Side-chain swaps in a minibinder against a Pseudomonas DUF3077 protein

The target is a DUF3077 domain-containing protein from Pseudomonas.

Target sequence: MTRRPVATTRAHPFGPSAGPALFTVNPSVPIHDALELASNMLRCVHELVITISDGDTNGQEIFAVQYLTEMAKALVEAAAEGVWDEERAQ

Starting minibinder: MKRRISDFLRPPPDAPSSEDLEAIYRAVKRIVDREAKDPDSSDSGRRRLELLRDLVDFLEPILR

Here is the predicted structure of the unmutated complex.
């Protein structure tokens, strides 16, 4: 019987600034789920950027863009680390 | 099934409060409050508001 492990994320500390990490991507999250959340965050970023570019902003959208982008980036990196580990185990 | 940001991300348990984290919270909270008063009824707008509310709920305990 073939064992089929589901590739999962690795713990991935990150933060919005150069200082100590404020957040961590949880380990052992199925990569599909992590990428789906990242995709949802980037969709929100895209819509906020359109709002900024139209000039219909109260100045807060750029901060939301910054942090959603960093969270999405961290989710993608944690997923990529999980894929990399799976490939090496082959 | 509904997945929350807290299922994917964790704050450090002893993170000091910081001006940056409070600025994030205030920025997202203002967007949520404004959109709740003038909702975008499209599917895209509803999903955006749901995500941003989830982010507020994720950040709020860290600041309190």
């Amino acid at each position: 019987m073939t064992r089929r492990p589901v590739a999962t994320t690795r713990a991935h500390p990150f933060g919005p600034s150069a200082g100590p990490a404020l957040f961590t991507v949880n380990p052992s999250v199925p990569i599909h789920d992590a990428l789906e959340l990242a995709s949802n965050m980037l969709r929100c970023v895209h819509e906020l950027v359109i709002t900024i570019s139209d000039g219909d902003t109260n100045g807060q959208e750029i901060f939301a863009v910054q942090y959603l982008t960093e969270m999405a980036k961290a989710l993608v990196e944690a997923a990529a680390e999980g894929v990399w580990d799976e490939e090496r185990a082959q | 099934m509904k997945r929350r940001i807290s299922d994917f991300l964790r704050p450090p348990p002893d993170a000091p409060s910081s001006e940056d984290l409070e600025a994030i919270y205030r920025a997202v909270k203002r967007i949520v409050d404004r959109e709740a008063k003038d909702p975008d009824s499209s599917d895209s707008g509803r999903r955006r508001l749901e995500l941003l509310r989830d982010l507020v709920d994720f950040l709020e305990p860290i600041l309190r």

All structures and outcomes here come from computation, and none has been measured in an experiment.

The first design makes the binder swap Phe8Lys and is predicted to bind more weakly than the start. In its loop, Phe8 lies against the target's Val29, Asp33, Ala34 and Leu37 and shares a backbone hydrogen bond with Asn26. The lysine version cannot be placed reliably, so its contacts are unknown, but a flexible, charged chain is probably a poor substitute for a ring on this largely nonpolar patch. The start remains the incumbent, the best design so far and the base for the next swap.

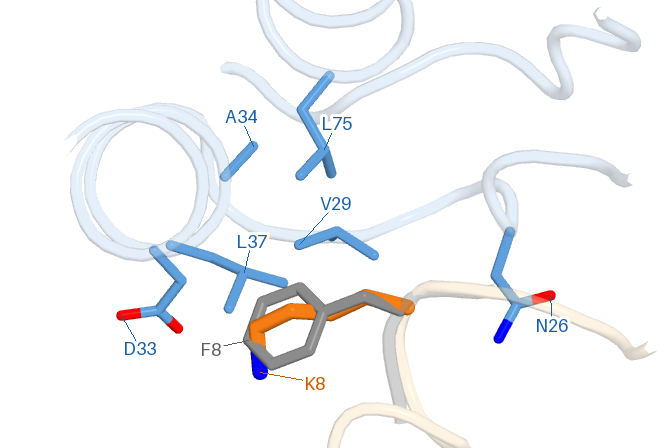
Phe8Lys is shown near the target's Val29, Asp33 and Leu37, with the old side chain gray, the new one orange and target residues blue. In every panel, a dashed line is a polar contact in that particular model; the text counts only contacts that most of the models share.

Ile24Val, in the binder's first helix, is predicted to be tolerated. Isoleucine rests on the target's Tyr67, and valine touches both Tyr67 and Phe63. The two branched hydrophobic residues seem interchangeable here, and the incumbent stays.

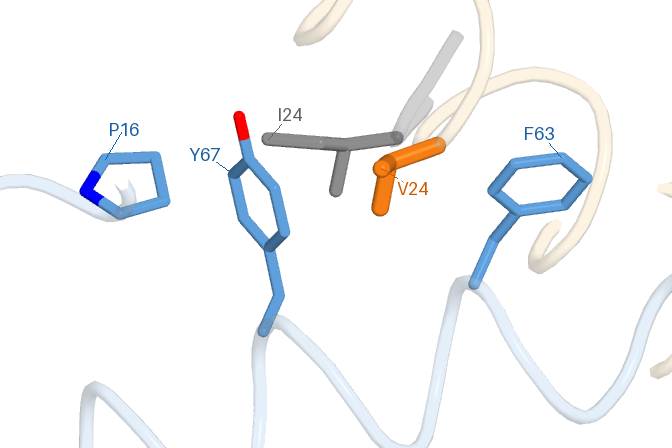
Ile24Val is shown with the target's Pro16, Phe63 and Tyr67.

Leu9Phe, in the binder's short strand, scores above the incumbent and is carried forward. Phenylalanine keeps leucine's contacts with the target's Phe14, Val25 and Met71 and also reaches Leu75. Elsewhere, binder Leu55 and Leu59 pick up the target's Tyr67. The larger ring probably fills this hydrophobic pocket more completely.

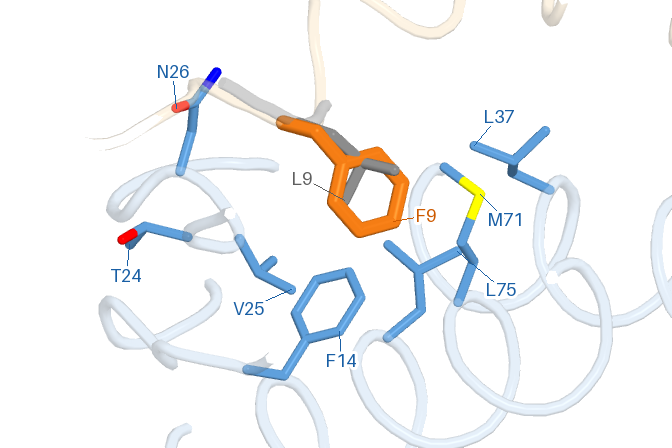
Leu9Phe is shown among the target's Phe14, Val25, Met71 and Leu75.

With Arg34Lys in the first helix, predicted binding is about the same. Arginine forms a salt bridge with the target's Glu61, whereas lysine pairs with Asp56, and binder Leu55 and Leu59 lose the target's Tyr67. Trading one acidic partner for another appears to bring no net benefit, so Arg34 stays.

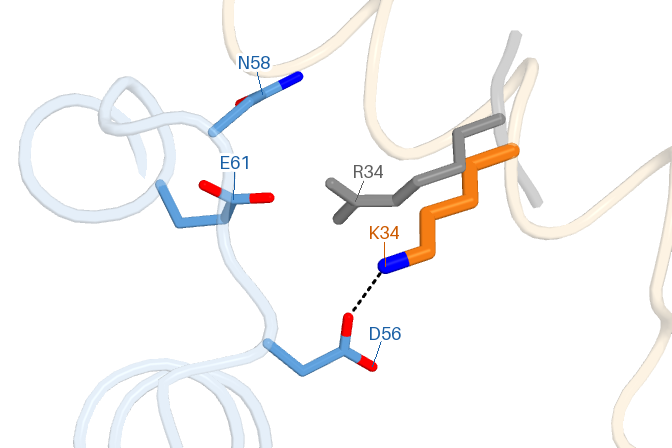
Arg34Lys appears beside the target's Asp56, Asn58 and Glu61.

Ile24Arg is predicted to be advantageous and joins the incumbent. Where isoleucine meets only the target's Tyr67, arginine extends along Leu22, Phe23 and Tyr67 and forms a salt bridge with Glu70. Some packing is lost elsewhere, including binder Val28 against the target's Ala64. A long chain with a positive tip plausibly suits this site, where aromatic rings lie next to an acid.

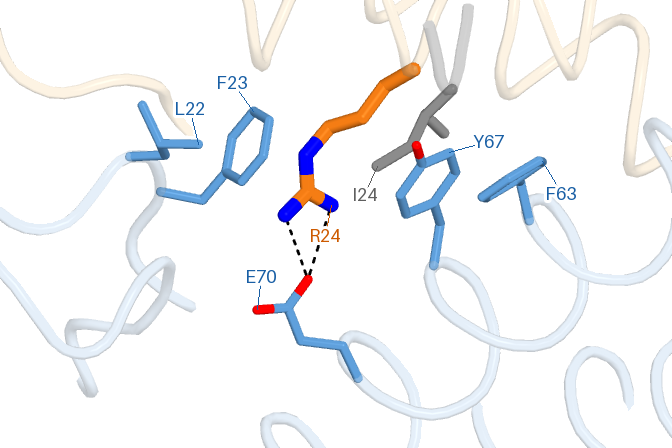
Ile24Arg is shown with the target's Leu22, Phe23, Tyr67 and Glu70.

Phe8Gly + Arg24Tyr + Pro61Glu scores below the incumbent and is dropped. Gly8 keeps the backbone hydrogen bond to the target's Asn26 but has no side chain to cover the patch around Val29 and Leu37. Tyr24 lies against the target's Phe23, Tyr67 and Met71, without the bridge to Glu70. Position 61, in the second helix, has no lasting target contact either way. The losses at 8 and 24 are the likelier causes, though their shares cannot be separated.

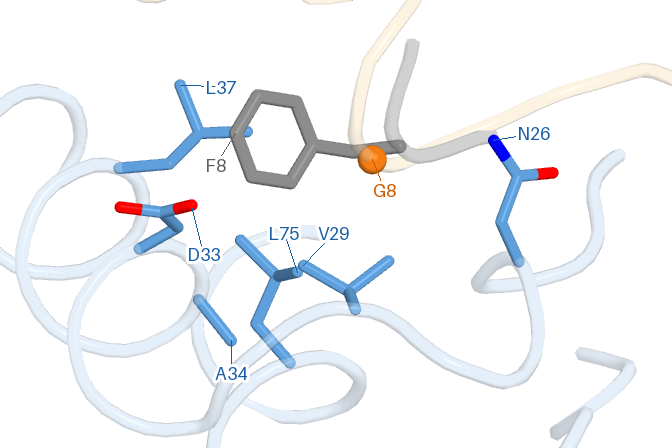
Phe8Gly is shown with the target's Asn26, Val29, Ala34 and Leu37.

The design with Pro12Ala + Leu51Met is predicted to bind more tightly and becomes the incumbent. In the loop after the strand, Pro12 touches only the target's Leu22. Alanine adds Ala21 and Phe23 and makes a backbone hydrogen bond with Leu22, perhaps because it has the amide hydrogen that proline lacks. In the second helix, the flexible Met51 keeps the target's Met41 and Cys44 and adds Asn40 and Leu68, while binder Arg48 loses its salt bridge to the target's Glu47. Either swap, or both, could account for the gain.

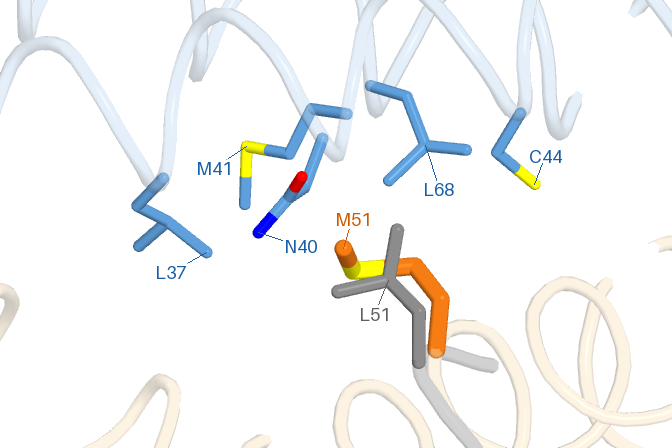
Leu51Met is shown among the target's Asn40, Met41, Cys44 and Leu68.

Asp7Arg + Phe8Tyr scores about level with the incumbent and is not kept. Both loop positions retain their backbone hydrogen bonds to the target's Asn26. Tyrosine still covers the target's Val29, Asp33 and Leu37, though no longer Ala34 or Leu75. Set beside the lysine and glycine designs, this suggests that an aromatic ring is what counts at position 8.

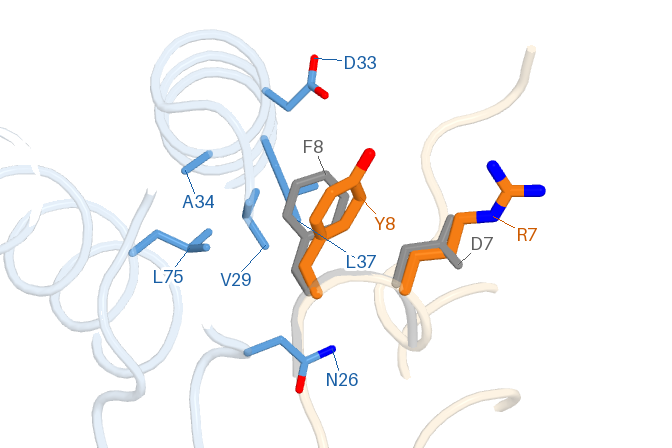
Asp7Arg and Phe8Tyr appear with the target's Asn26, Val29, Asp33 and Leu37.

Asp33Arg, in the binder's first helix, is predicted to be neutral. Neither residue makes steady contact with the target, which may be why reversing the charge matters so little. A few contacts shift elsewhere, and the incumbent stands.

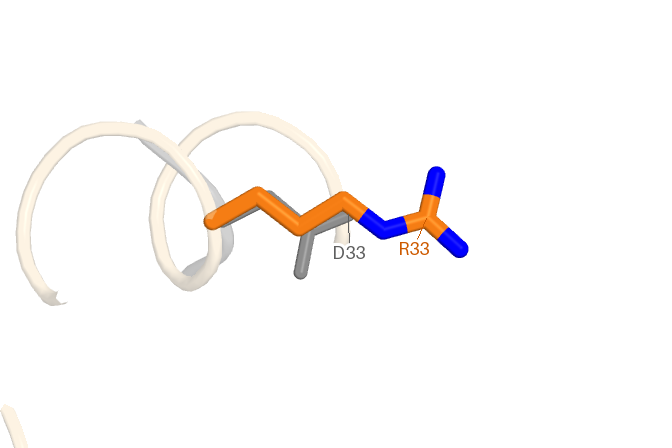
The binder's Asp33Arg is shown with no target residue close enough to draw.

Arg24Lys + Ser41Thr is predicted to be tolerated, leaving the incumbent in place. Lysine keeps the target's Tyr67 but exchanges Phe23 and the Glu70 salt bridge for packing against Phe63 and Gln66. Loop position 41 has no stable target contact before or after. That particular bridge therefore looks dispensable when position 24 remains long and positive.

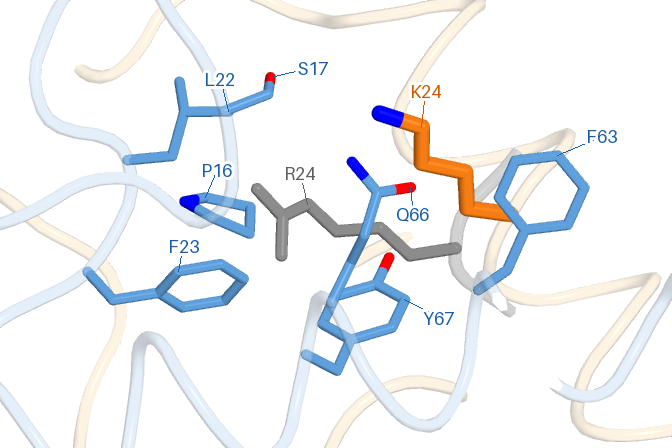
Arg24Lys is shown near the target's Phe23, Phe63, Gln66 and Tyr67.

Lys2Glu makes no clear difference to predicted binding and is left out. Neither side chain holds on to the target from this spot in the N-terminal loop. Small shifts elsewhere, such as binder Phe9 reaching the target's Met41, bring no evident benefit.

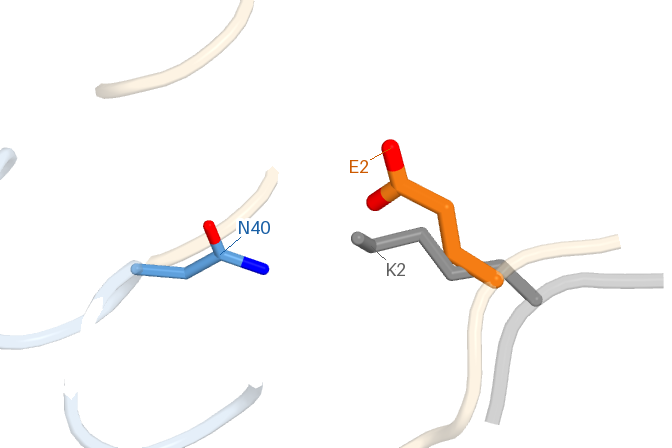
Lys2Glu is shown with the target's Asn40.

Arg24Tyr + Arg30Val is predicted to be strongly damaging and is rejected. Tyr24 keeps the target's Phe23 and Tyr67 but cannot form the salt bridge to Glu70. Further along the first helix, Val30 touches the target's Gln60 as arginine does, while binder Val28 loses the target's Tyr67 and binder Ile31 loses Gln60. Removing two positive charges and loosening the helix's packing may both contribute, but neither swap is tested alone.

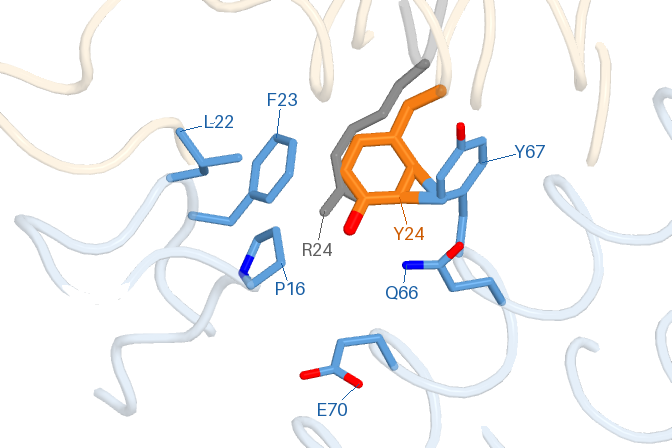
Arg24Tyr appears among the target's Phe23, Gln66, Tyr67 and Glu70.

For Arg24Glu + Arg34Lys, the prediction is weaker binding, so the incumbent holds. Glu24 touches the target's Phe63 and hydrogen-bonds to Tyr67, but an acid now occupies the position that paired with Glu70. Lys34 gives up arginine's hydrogen bond and packing with the target's Asn58. Since Arg34Lys alone is neutral on an earlier incumbent, the charge reversal at 24 is the likelier cause.

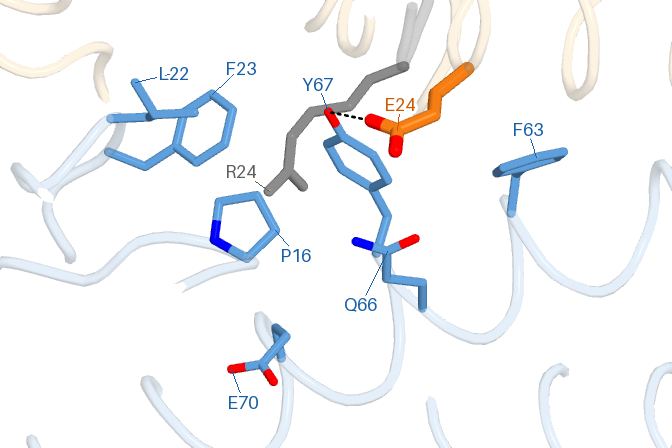
Arg24Glu is shown with the target's Phe63, Tyr67 and Glu70.

Leu21Ile + Ala27Ile + Arg30Thr, all in the first helix, scores above the incumbent and replaces it. Ala27 only grazes the target's Gln60, Phe63 and Tyr67, whereas isoleucine settles against them. Ile21 keeps the target's Phe23, Thr30 keeps its neighbor Gln60, and binder Arg48 gains a hydrogen bond to the target's Thr51. Filling the space at 27 is the most obvious explanation, although the credit belongs to the swaps as a group.

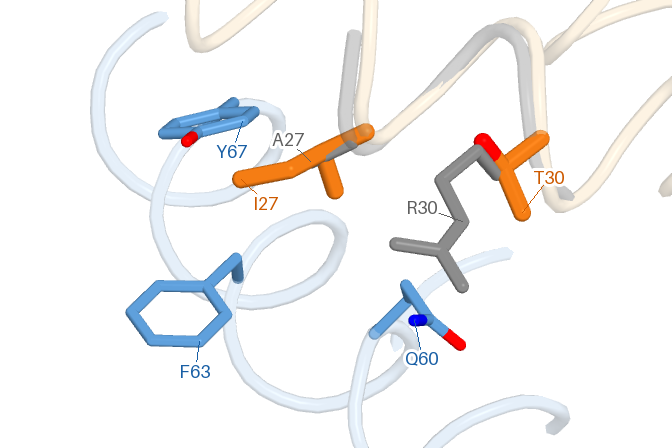
Ala27Ile and Arg30Thr are shown beside the target's Gln60, Phe63 and Tyr67.

Phe9Ile + Pro11Phe + Arg24Tyr scores far below the incumbent and is discarded. Ile9 stays in its pocket, losing the target's Met41 and gaining Phe23. Also in the strand, Phe11 rests on Phe23, which proline merely brushes. Tyr24 keeps the target's Tyr67 and reaches its Pro16, but loses Phe23 and the Glu70 bridge. Binder Phe8 and Ala12 shed some packing too, hinting at a less well seated strand. Every design with Tyr24 scores below its incumbent, but each carries other swaps as well.

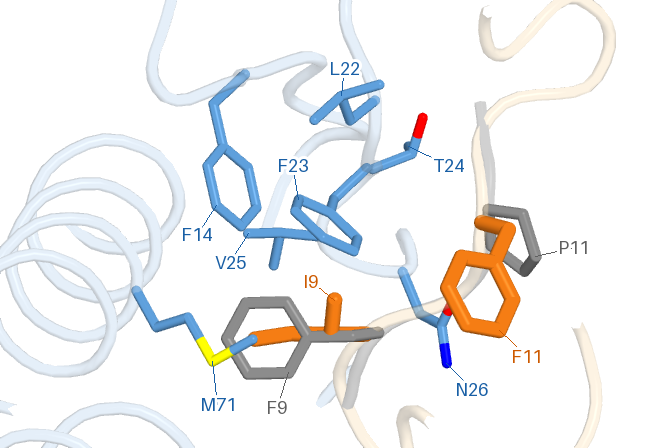
Phe9Ile and Pro11Phe appear with the target's Phe14, Phe23, Val25 and Met71.

Asp7Arg on its own is predicted to be tolerated and is not adopted. The backbone hydrogen bond to the target's Asn26 persists, and arginine adds a salt bridge with the target's Asp33. The new pair may be worth little because water competes well for charges on a loop.

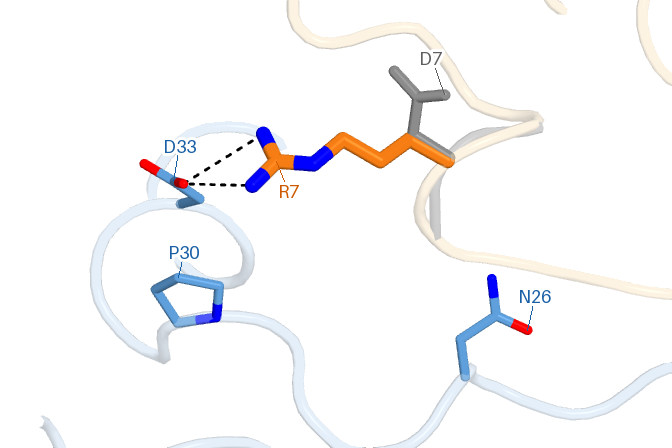
Asp7Arg is shown near the target's Asn26, Pro30 and Asp33.

Gly45Arg, in the second helix, scores on a par with the incumbent, which stays. Neither residue engages the target steadily. Elsewhere, binder Glu35 comes near the like-charged Glu61 of the target and Arg48 loses its bond to the target's Thr51, at no apparent cost.

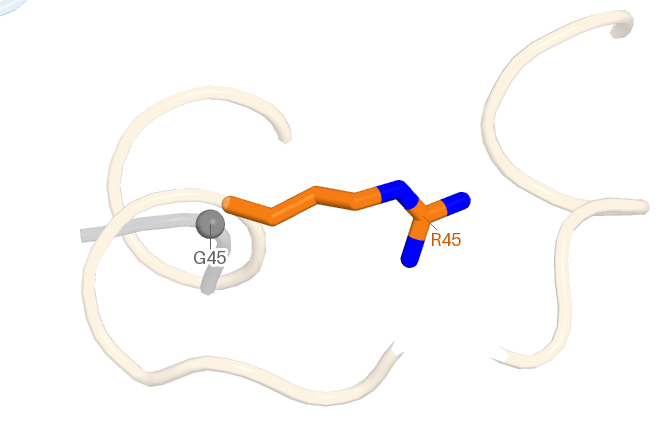
Gly45Arg is shown without target residues, as none lies near enough.

Ala15Tyr leaves predicted binding essentially unchanged and is passed over. Both residues touch the target's Leu22 from the loop before the first helix. The ring finds no new partner, so its extra bulk seems to go unused.

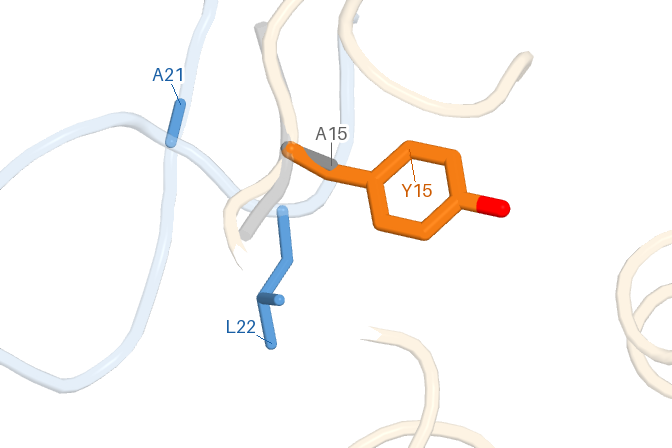
Ala15Tyr appears beside the target's Ala21 and Leu22.

The design with Val28Ser + Arg48Leu is predicted to bind much more weakly and is set aside. In the first helix, Val28 presses on the target's Tyr67, while the smaller, polar serine only skims Gln60. In the second, leucine keeps arginine's packing against the target's Cys44 and Leu48 but loses the hydrogen bond to Thr51. Binder Ile21 and Leu52 also lose the target's Phe23 and Cys44, respectively. Both helices may sit less snugly, and the damage cannot be assigned to either swap.

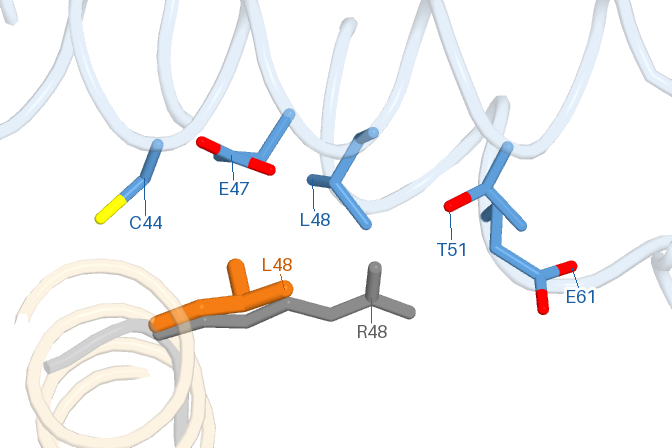
Arg48Leu is shown with the target's Cys44, Glu47, Leu48 and Thr51.

The best design overall carries Leu9Phe + Pro12Ala + Leu21Ile + Ile24Arg + Ala27Ile + Arg30Thr + Leu51Met. It scores far above the start, and its interface is predicted with confidence.

Final sequence: MKRRISDFFRPAPDAPSSEDIEARYRIVKTIVDREAKDPDSSDSGRRRLEMLRDLVDFLEPILR

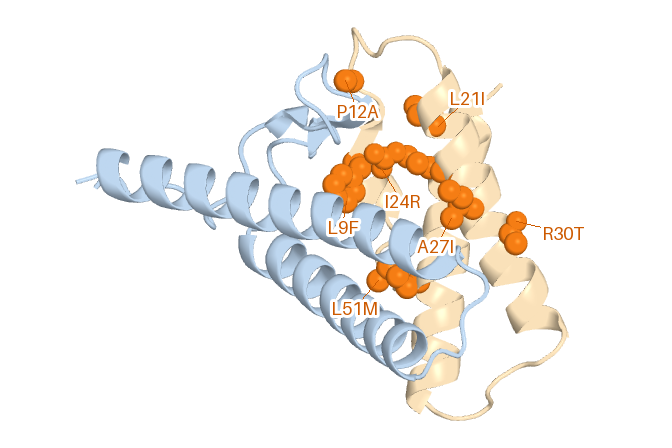
The whole final complex is shown with the target pale blue, the binder pale orange and the side chains that differ from the start as orange spheres.

Against this target, the predictions favor aromatic rings at binder positions 8 and 9: phenylalanine or tyrosine over the target's Val29 and Leu37, and phenylalanine in the pocket lined by Phe14, Val25, Met71 and Leu75. Around them, the binder's backbone hydrogen-bonds to the target's Asn26, Thr24 and Leu22, the last bond appearing with alanine at 12.

On the first helix, they favor a long, positive side chain at 24, near the target's Tyr67 and Glu70. Evidence from combined swaps also supports branched hydrophobic residues at 27 and 28 and, on the second helix, arginine at 48 and methionine at 51 around the target's Cys44.

The predictions argue against losing the ring at 8 and, less cleanly, against tyrosine or glutamate at 24, Ile9 together with Phe11, and Ser28 together with Leu48 in the binder. The charge changes tried at binder positions 2, 7, 33 and 45, like the added bulk at 15, are predicted to gain little or nothing.